# Side-chain replacements in a minibinder against a bacterial DUF4254 domain-containing protein

Target, a bacterial DUF4254 domain-containing protein: MDKALRIELLRRWLLVVFPSYLRYLSMLDKNRVWLDRFPLDRRTLVQRVLDEETAYCQRLADELEALGEYPELASYPEDAGRLNYLEMAVALQKTVERLEINVRRLSADRAEAAQDQAMAELLEDGIALLQRHIEELKPFALQWSSNASAT

Starting binder, 64 residues long: MEFVNKDSLRVWLFLLSLILLRSAVRSGASPEKVAERREFARRYGREVLPSEEEVEAALREAAS

Predicted starting complex, target first:
Amino acid sequence: MDKALRIELLRRWLLVVFPSYLRYLSMLDKNRVWLDRFPLDRRTLVQRVLDEETAYCQRLADELEALGEYPELASYPEDAGRLNYLEMAVALQKTVERLEINVRRLSADRAEAAQDQAMAELLEDGIALLQRHIEELKPFALQWSSNASAT
Amino acid sequence: MEFVNKDSLRVWLFLLSLILLRSAVRSGASPEKVAERREFARRYGREVLPSEEEVEAALREAAS
């Protein structure tokens, strides 16, 4: 695989995974009101999801550093400034929806990554990680929004 | 770590700069490159954290 293409893919994947809604909500919750509403096991799940996403982003950054590159930060992330006004159930639902979008964005690079086995493995590790997070979080997002009438 | 929420972009850039600082340290980058990454992260940290002490603590943790 061409070095320039490798750098382009790594930068793209980092910028797809790093700006997660869950990370953003956890960082803006200065009083930890959002997390404090969850039982301990739910808070532990959310923290583990954050830690695992961060570890994957760290792997991407390590590969970029090994290539002598520094990802140039875009002038923009998405409009995250209004996330702190959302109800928690809506915020979790949006988090899952974003993860589903991000799985599709990573999956779109499968053909290009297949040129290099190490890149293909790194990409599939990311896809699998996000898919597992979707499966682990989805019941709680659906439970909050669909459980309004059941519990 | 407590953030003064002035700008979501600045918070996002600060957190990413800490990951990149750690990568430079772990890869054994030159002292000059590490210092450059640290100063870059420090600038963003000053904009989002309430004190120099908290900024320096975050930098130390990232570089550990």
């Amino acid at each position: 695989m061409d070095k320039a293409l490798r750098i382009e893919l790594l930068r793209r994947w980092l910028l797809v995974v790093f700006p997660s809604y869950l990370r953003y909500l956890s960082m803006l919750d200065k009083n930890r009101v959002w997390l404090d509403r969850f039982p301990l096991d739910r808070r532990t799940l959310v923290q583990r999801v954050l830690d695992e996403e961060t570890a994957y982003c760290q792997r991407l950054a390590d590969e970029l550093e090994a290539l002598g590159e520094y990802p140039e930060l875009a002038s923009y992330p998405e409009d995250a400034g209004r996330l702190n006004y959302l109800e928690m159930a809506v915020a979790l639902q949006k988090t899952v929806e974003r993860l589903e979008i991000n799985v599709r964005r990573l999956s779109a690079d499968r053909a290009e990554a297949a040129q290099d086995q190490a890149m293909a493995e790194l990409l599939e590790d990311g896809i699998a990680l996000l898919q597992r997070h979707i499966e682990e979080l989805k019941p709680f997002a659906l439970q909050w929004s669909s459980n309004a009438s059941a519990t | 770590m407590e953030f003064v929420n002035k700008d979501s972009l600045r918070v996002w850039l600060f957190l990413l700069s800490l990951i990149l600082l750690r990568s430079a340290v772990r890869s054994g980058a030159s002292p000059e490159k590490v210092a450059e990454r640290r100063e870059f992260a420090r600038r963003y940290g000053r904009e989002v954290l309430p004190s120099e002490e908290e900024v320096e603590a975050a930098l130390r943790e990232a570089a550990s």

The site on the target combined a largely hydrophobic surface, including Leu14, Phe18, Tyr24 and Met27, with a polar helical stretch carrying Gln58, Asp62 and Glu65. A target loop added Tyr70, Pro71, Leu73 and Tyr76. The starting binder laid its first helix across this site, while its N-terminal loop reached target Met27 and Leu28 and its second helix met target Glu65 and Tyr70.

All structures and outcomes here came from computation, not from measurement.

## Step 1: F3V

With F3V, the binder was predicted to bind about as well as the starting design, and the replacement was not kept. Phe3, in the binder's N-terminal loop, had rested against target Met27, whereas the shorter valine found no lasting partner. Binder Val11 met Met27 instead, which may have offset the loss.

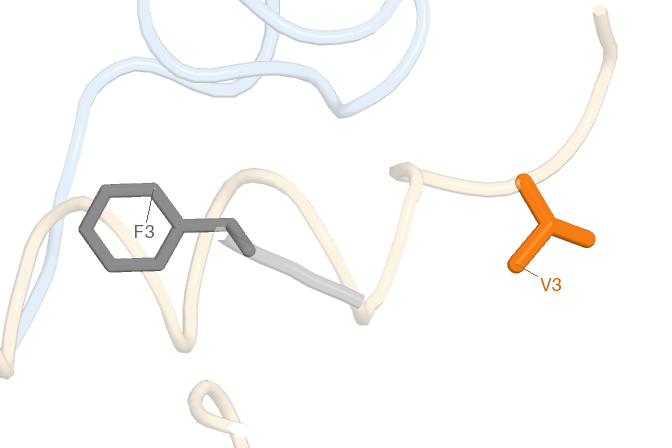
F3V is shown with the old side chain in gray and the new one in orange; target residues, blue in other close-ups, are too distant to appear. The close-ups each come from a single predicted structure, whose polar contacts are dashed; the text follows the consensus of the predictions, so the two can differ.

## Step 2: L15K

L15K was predicted to bind worse and was dropped. On the binder's first helix, Leu15 had lain against target Phe18 and Met27, but the lysine variant could not be placed reliably on the target. These nonpolar neighbours probably offered a charged group nothing in return for the water it would lose.

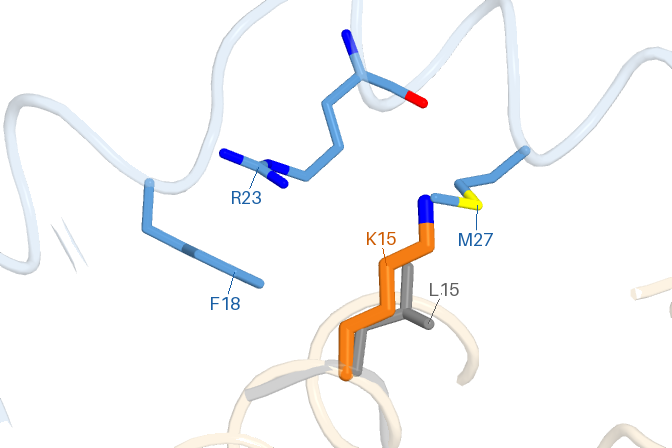
L15K appears beside target Phe18, Arg23 and Met27.

## Step 3: L16E

Predicted binding was worse with L16E, so leucine stayed. Binder Leu16 had nestled among target Leu14, Phe18 and Leu73, and with glutamate no dependable binding arrangement emerged. The likely cost was burying a carboxylate among side chains that cannot donate hydrogen bonds to it.

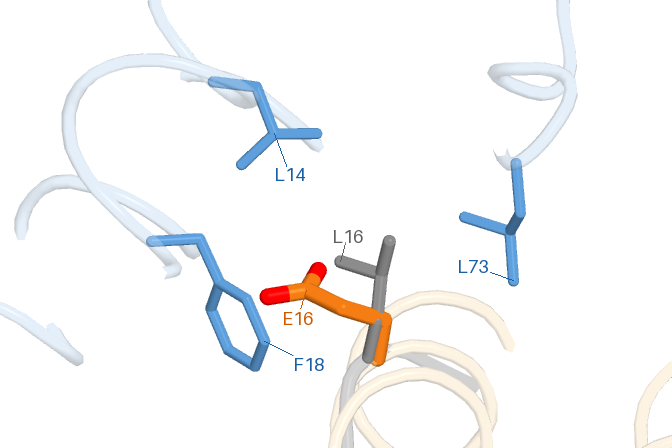
L16E is drawn with target Leu14, Phe18 and Leu73.

## Step 4: A24Y

The A24Y variant was predicted to bind worse and was set aside. Ala24, on the binder's first helix, had only grazed target Glu65, and with tyrosine the binder's position became uncertain. The ring may have lacked room, although such a faint original contact explained little.

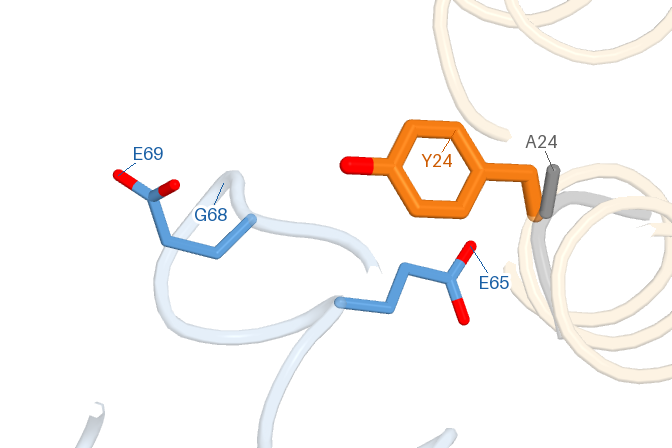
A24Y is shown near target Glu65, Gly68 and Glu69.

## Step 5: I19E

I19E made predicted binding worse and was not retained. Ile19, on the binder's first helix, had touched target Phe18 and Gln58, and its backbone had formed a hydrogen bond with Gln58. The variant had no well-defined placement. Glutamate has the same backbone groups, so the trouble more plausibly came from putting a charge beside the aromatic ring.

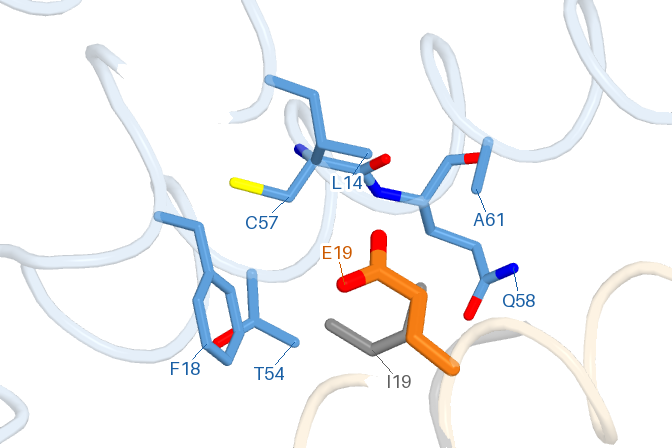
I19E appears among target Leu14, Phe18, Cys57, Gln58 and Ala61.

## Step 6: I19Y

With I19Y, the binder was again predicted to bind worse, leaving the starting sequence as the best design so far. Isoleucine's packing against target Phe18 and Gln58 gave way to an uncertain complex. Tyrosine is uncharged but long and rigid, which suggested that shape mattered here as well as polarity.

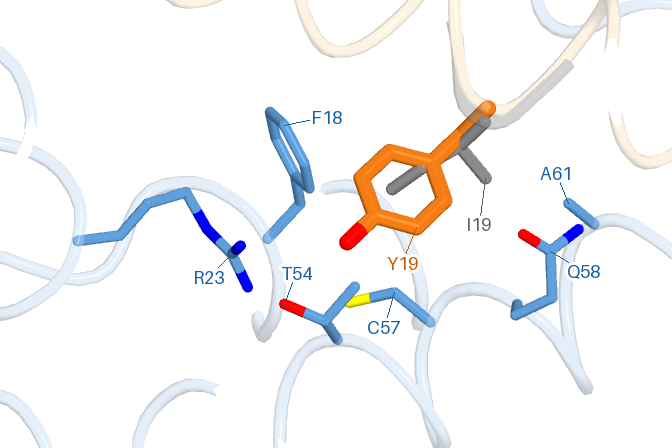
I19Y is drawn with target Phe18, Arg23, Thr54 and Gln58.

## Step 7: L20Y

L20Y was predicted to bind better and became the best design so far. Leu20, on the binder's first helix, had contacted target Tyr70 and Pro71. Tyrosine kept those partners and also reached target Leu14 and Ala61. The binder shifted on the target, and its Val11 came against target Met27.

The larger ring seemed to fill space between the target's loop and helices that leucine had left open. Set against A24Y and I19Y, this suggested that aromatic bulk helped only where the surface could accommodate it.

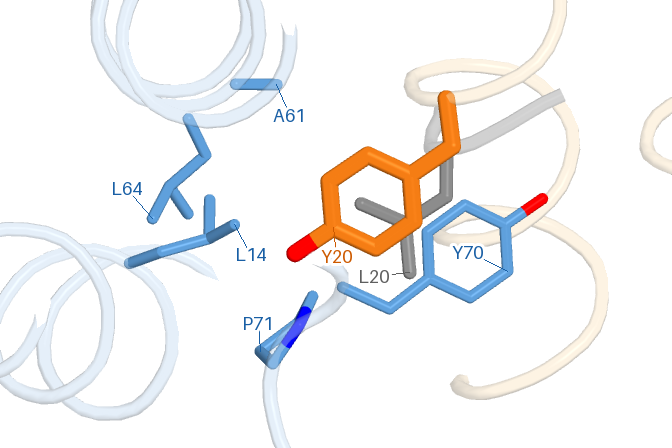
L20Y is shown among target Leu14, Ala61, Leu64, Tyr70 and Pro71.

## Step 8: I19V

Adding I19V gave a design predicted to bind far worse, and it was discarded. Binder Ile19 had still been lying against target Phe18 and Gln58, but the valine variant lacked a trustworthy placement. Valine is branched like isoleucine and only a carbon smaller, so the contacts hardly accounted for so large an effect.

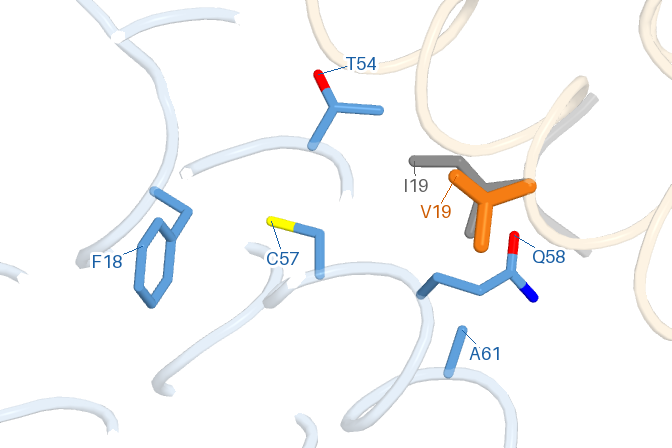
I19V appears with target Phe18, Thr54, Cys57, Gln58 and Ala61.

## Step 9: S23E

Predicted binding became far worse with S23E, and serine remained. Ser23, on the binder's first helix, had hydrogen-bonded to target Gln58 and Asp62, including the Asp62 backbone, while fitting against Ala61 and Glu65. No convincing complex emerged with glutamate. It was probably too long for this close polar fit, and the nearby acids may have repelled it.

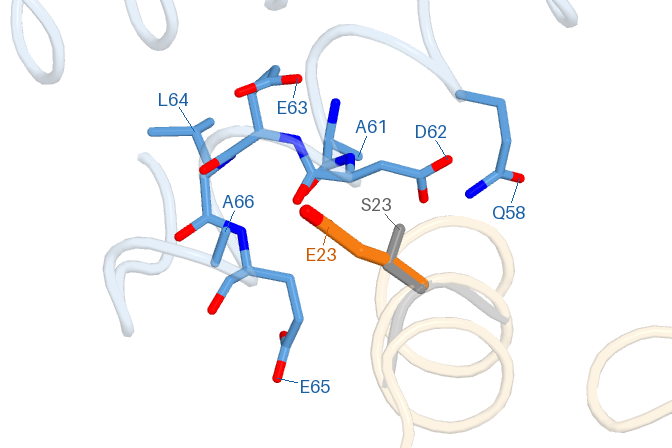
S23E is drawn beside target Gln58, Ala61, Asp62 and Glu65.

## Step 10: W12N

W12N left predicted binding essentially unchanged, so the L20Y design remained the best so far. Trp12, on the binder's first helix, had covered target Phe18, Pro19 and Tyr76. Asparagine retained only Tyr76, while binder Phe40 gained a contact with target Leu73. Despite its broad footprint, the tryptophan appeared dispensable.

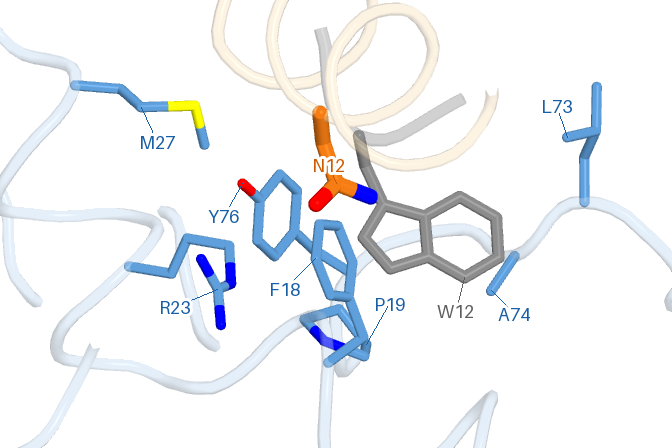
W12N is shown with target Phe18, Pro19, Leu73, Ala74 and Tyr76.

## Step 11: S8P+I19V

Together, S8P+I19V were predicted to bind better, and both were carried forward with L20Y. Binder Pro8 lay against target Tyr24, as serine had. Val19 preserved isoleucine's contacts with target Phe18 and Gln58, including the backbone hydrogen bond, while binder Leu15 lost touch with target Met27.

This design differed from that of step 8 only by S8P, so proline made the difference when valine was present. The contacts did not show why. Position 8 began the first helix, where proline's restricted backbone is often well tolerated, and it may have steadied that end of the binder.

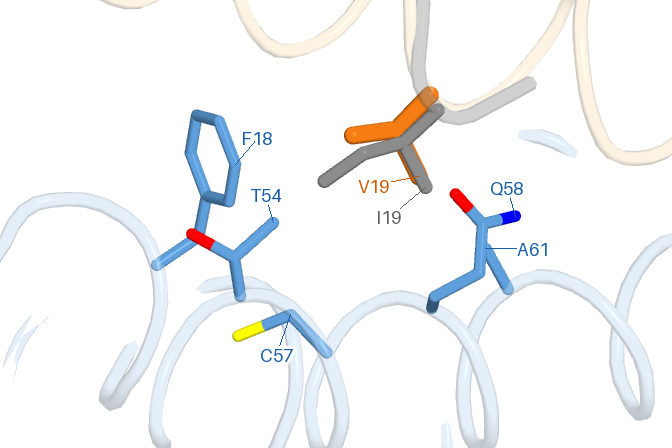
I19V, from S8P+I19V, appears beside target Phe18, Thr54, Cys57, Gln58 and Ala61.

## Step 12: L13A+V19A

The L13A+V19A design was predicted to bind far worse, and neither replacement was kept. On the binder's first helix, Ala13 only brushed target Leu73, where leucine had packed, and Ala19 lost valine's hold on target Phe18 and Gln58.

The binder moved, taking its Leu15 and Leu16 off target Phe18 and its Trp12 off target Pro19. New contacts, from binder Trp12 to target Leu14 and from binder Tyr20 to target Ala61 and Glu65, evidently did not compensate. Lost hydrophobic packing was the likely cause, but it could not be assigned to either replacement alone.

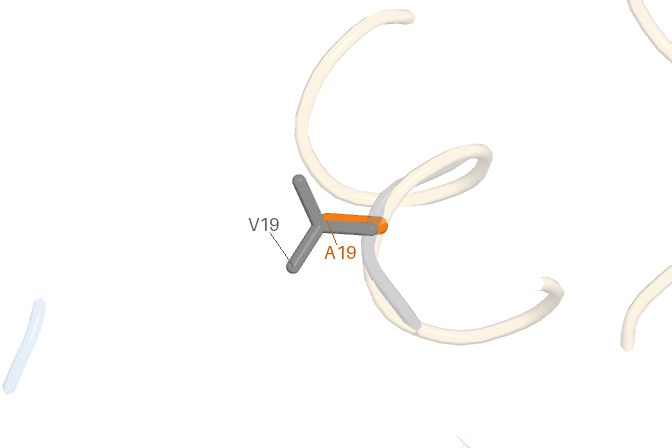
V19A, from L13A+V19A, is shown with no target residue near enough to draw.

## Step 13: E2A+S23D

For E2A+S23D, predicted binding was far worse, and the pair was dropped. Glu2, in the binder's N-terminal loop, had no persistent target partner, whereas Ser23 had hydrogen-bonded to target Gln58 and Asp62. The variant's placement was unreliable. An aspartate crowded beside target Asp62 and Glu65 would echo step 9, though a contribution from E2A could not be excluded.

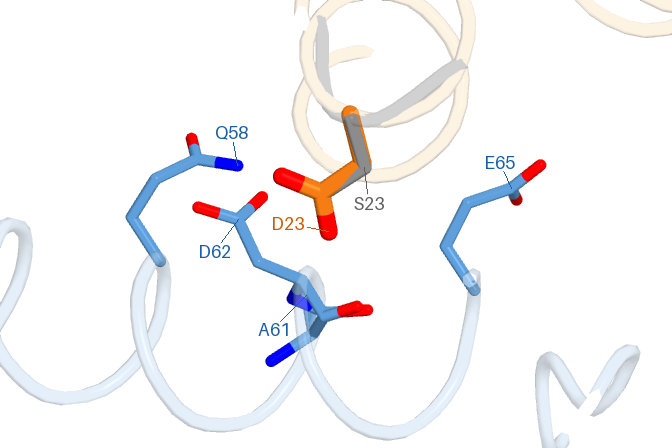
S23D, from E2A+S23D, is drawn with target Gln58, Ala61, Asp62 and Glu65.

## Step 14: D7I

D7I was predicted to bind far worse, so aspartate stayed. Binder Asp7 had made no stable contact with the target, yet with isoleucine the complex became poorly defined. The contacts left this unexplained. An aspartate just before a helix can cap its exposed backbone amides, so a role in the binder's own structure was one possibility.

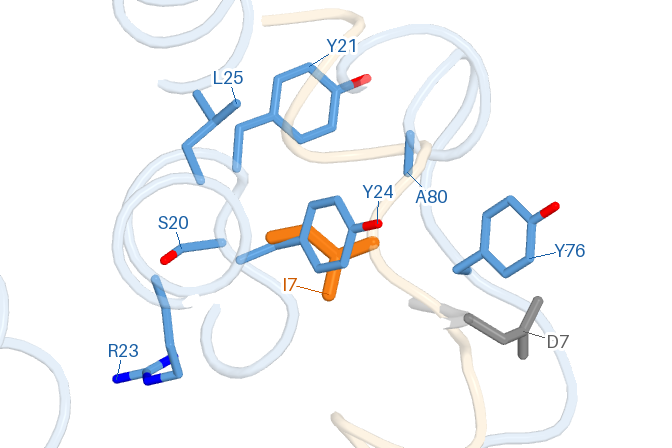
D7I appears with target Tyr21, Arg23, Tyr24 and Tyr76.

## Step 15: W12N

Made on the design carrying Pro8, Val19 and Tyr20, W12N was predicted to bind far better and became the best design so far. Binder Trp12 had spread over target Phe18, Pro19, Tyr24, Tyr76 and Pro77. Asparagine kept Phe18 and Tyr76 and added a hydrogen bond to the backbone of target Ala74. Binder Leu16 also gained packing against target Leu73 and Ala74.

Loops often expose backbone groups that a small amide can pair with, and removing the bulky indole may have let the helix settle closer. That hydrogen bond had been absent in step 10, where the same replacement made little difference. Its value apparently depended on the surrounding sequence.

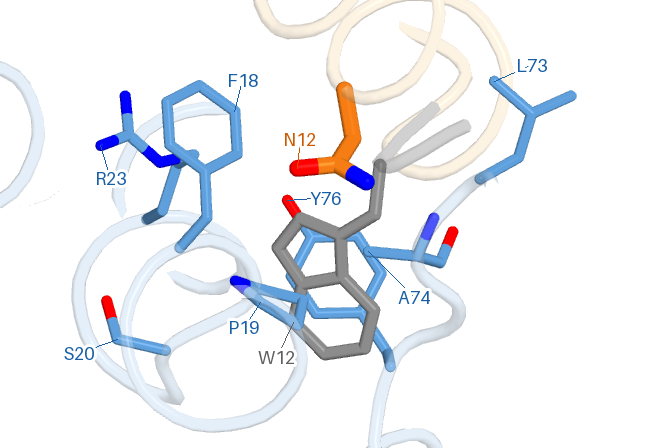
W12N is drawn among target Phe18, Pro19, Leu73, Ala74 and Tyr76.

## Step 16: F40V

Predicted binding stayed about level with F40V, which was not adopted. Phe40, on the binder's second helix, had leaned on target Leu73, and valine no longer reached it consistently. The contact seemed to matter little, perhaps because binder Leu13 and Leu16 also covered Leu73.

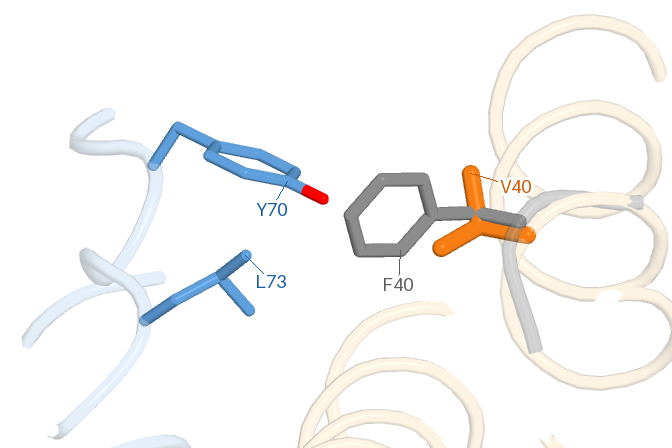
F40V is shown beside target Tyr70 and Leu73.

## Step 17: F3L+L9V

With F3L+L9V, the binder was predicted to bind worse, and both replacements were discarded. Leu3 lost the contact that phenylalanine had made with target Met27. On the first helix, Val9 merely skimmed target Tyr76, as Leu9 had. Binder Asn12 gained target Pro19 and binder Leu16 gained target Leu14, without net benefit. Losing Phe3 had been tolerated in step 1, so the blame could not simply be placed on F3L.

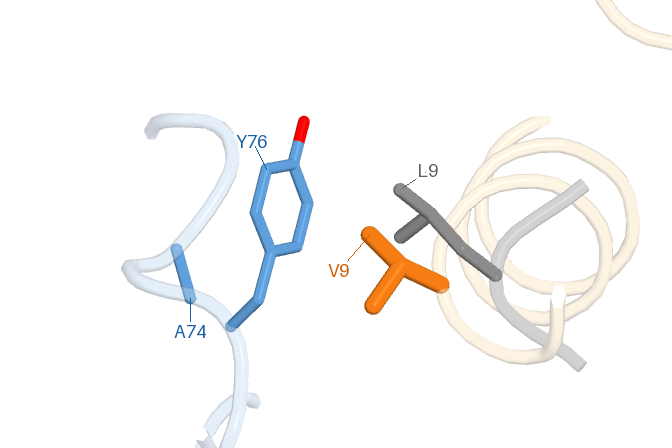
L9V, from F3L+L9V, appears near target Ala74 and Tyr76.

## Step 18: S23R

S23R gave far worse predicted binding and was not kept. In place of serine's hydrogen bonds to target Gln58 and Asp62, there was no reliable binding arrangement. Arginine's charge complemented target Asp62 and Glu65, yet it fared poorly, as the acidic replacements had. Small size and hydrogen-bond geometry therefore seemed to explain this position better than charge.

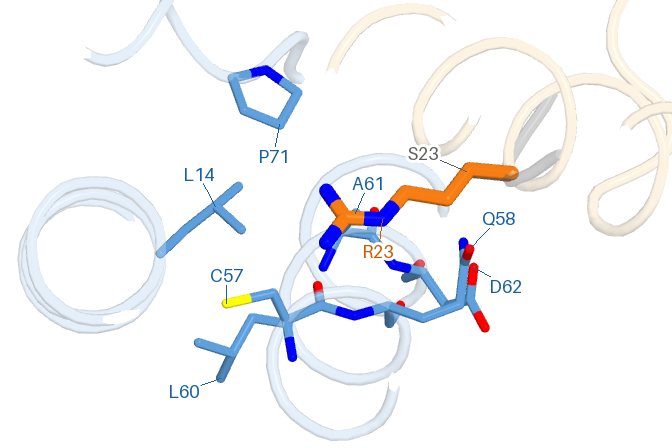
S23R is drawn with target Cys57, Gln58, Ala61 and Asp62.

## Step 19: K33F+F40W

The K33F+F40W variant was predicted to bind far worse, leaving the best design so far unchanged. On the binder's second helix, Lys33 had formed a salt bridge with target Glu65, and Phe40 had touched target Leu73. The variant could not be positioned with confidence. Phenylalanine cannot form that salt bridge, and tryptophan may have crowded the target loop, but the two effects were not separated.

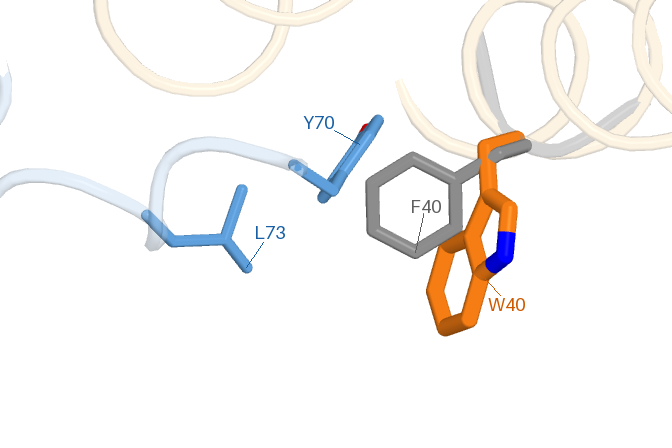
F40W, from K33F+F40W, is shown with target Tyr70 and Leu73.

## The final design: S8P+W12N+I19V+L20Y

The best design overall came from step 15: MEFVNKDPLRVNLFLLSLVYLRSAVRSGASPEKVAERREFARRYGREVLPSEEEVEAALREAAS

It was predicted to bind far better than the starting design, and its interface was modelled with confidence.

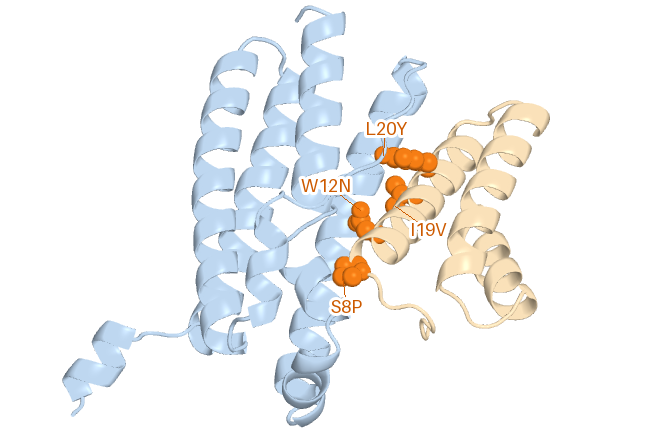
The whole final complex is shown with the target in pale blue, the binder in pale orange and the side chains of S8P+W12N+I19V+L20Y as orange spheres.

## What this target wants from a binder

The predictions favored a helix with a hydrophobic face against target Phe18, supplied by binder Leu15, Leu16 and Val19, with Leu13 alongside on target Leu73. Position 19 suited a branched aliphatic side chain, although valine worked only in the company of Pro8. At position 20 they favored tyrosine, which in the final model met target Leu14, Ala61 and Pro71 and hydrogen-bonded to the Glu72 backbone.

Around this core, the predictions favored small polar side chains: binder Ser23 for target Gln58 and Asp62, and, with Pro8 and Val19 present, Asn12 for the target's Ala74 backbone. Positive residues met the target's acids in the final model, with binder Lys6 pairing with Asp29, Arg26 with Asp62, and Lys33 and Arg37 with Glu65, though none was tested alone. Binder Phe3 and Phe40 appeared less critical, since each could become valine with little change.

The predictions disfavored the charges tried at binder positions 15, 16 and 19, tyrosine at 19 or 24, larger charged residues at 23, and trimming 13 and 19 together to alanine. They also favored keeping Asp7, despite its lack of a target partner, and showed that a replacement could fare very differently once other positions had changed.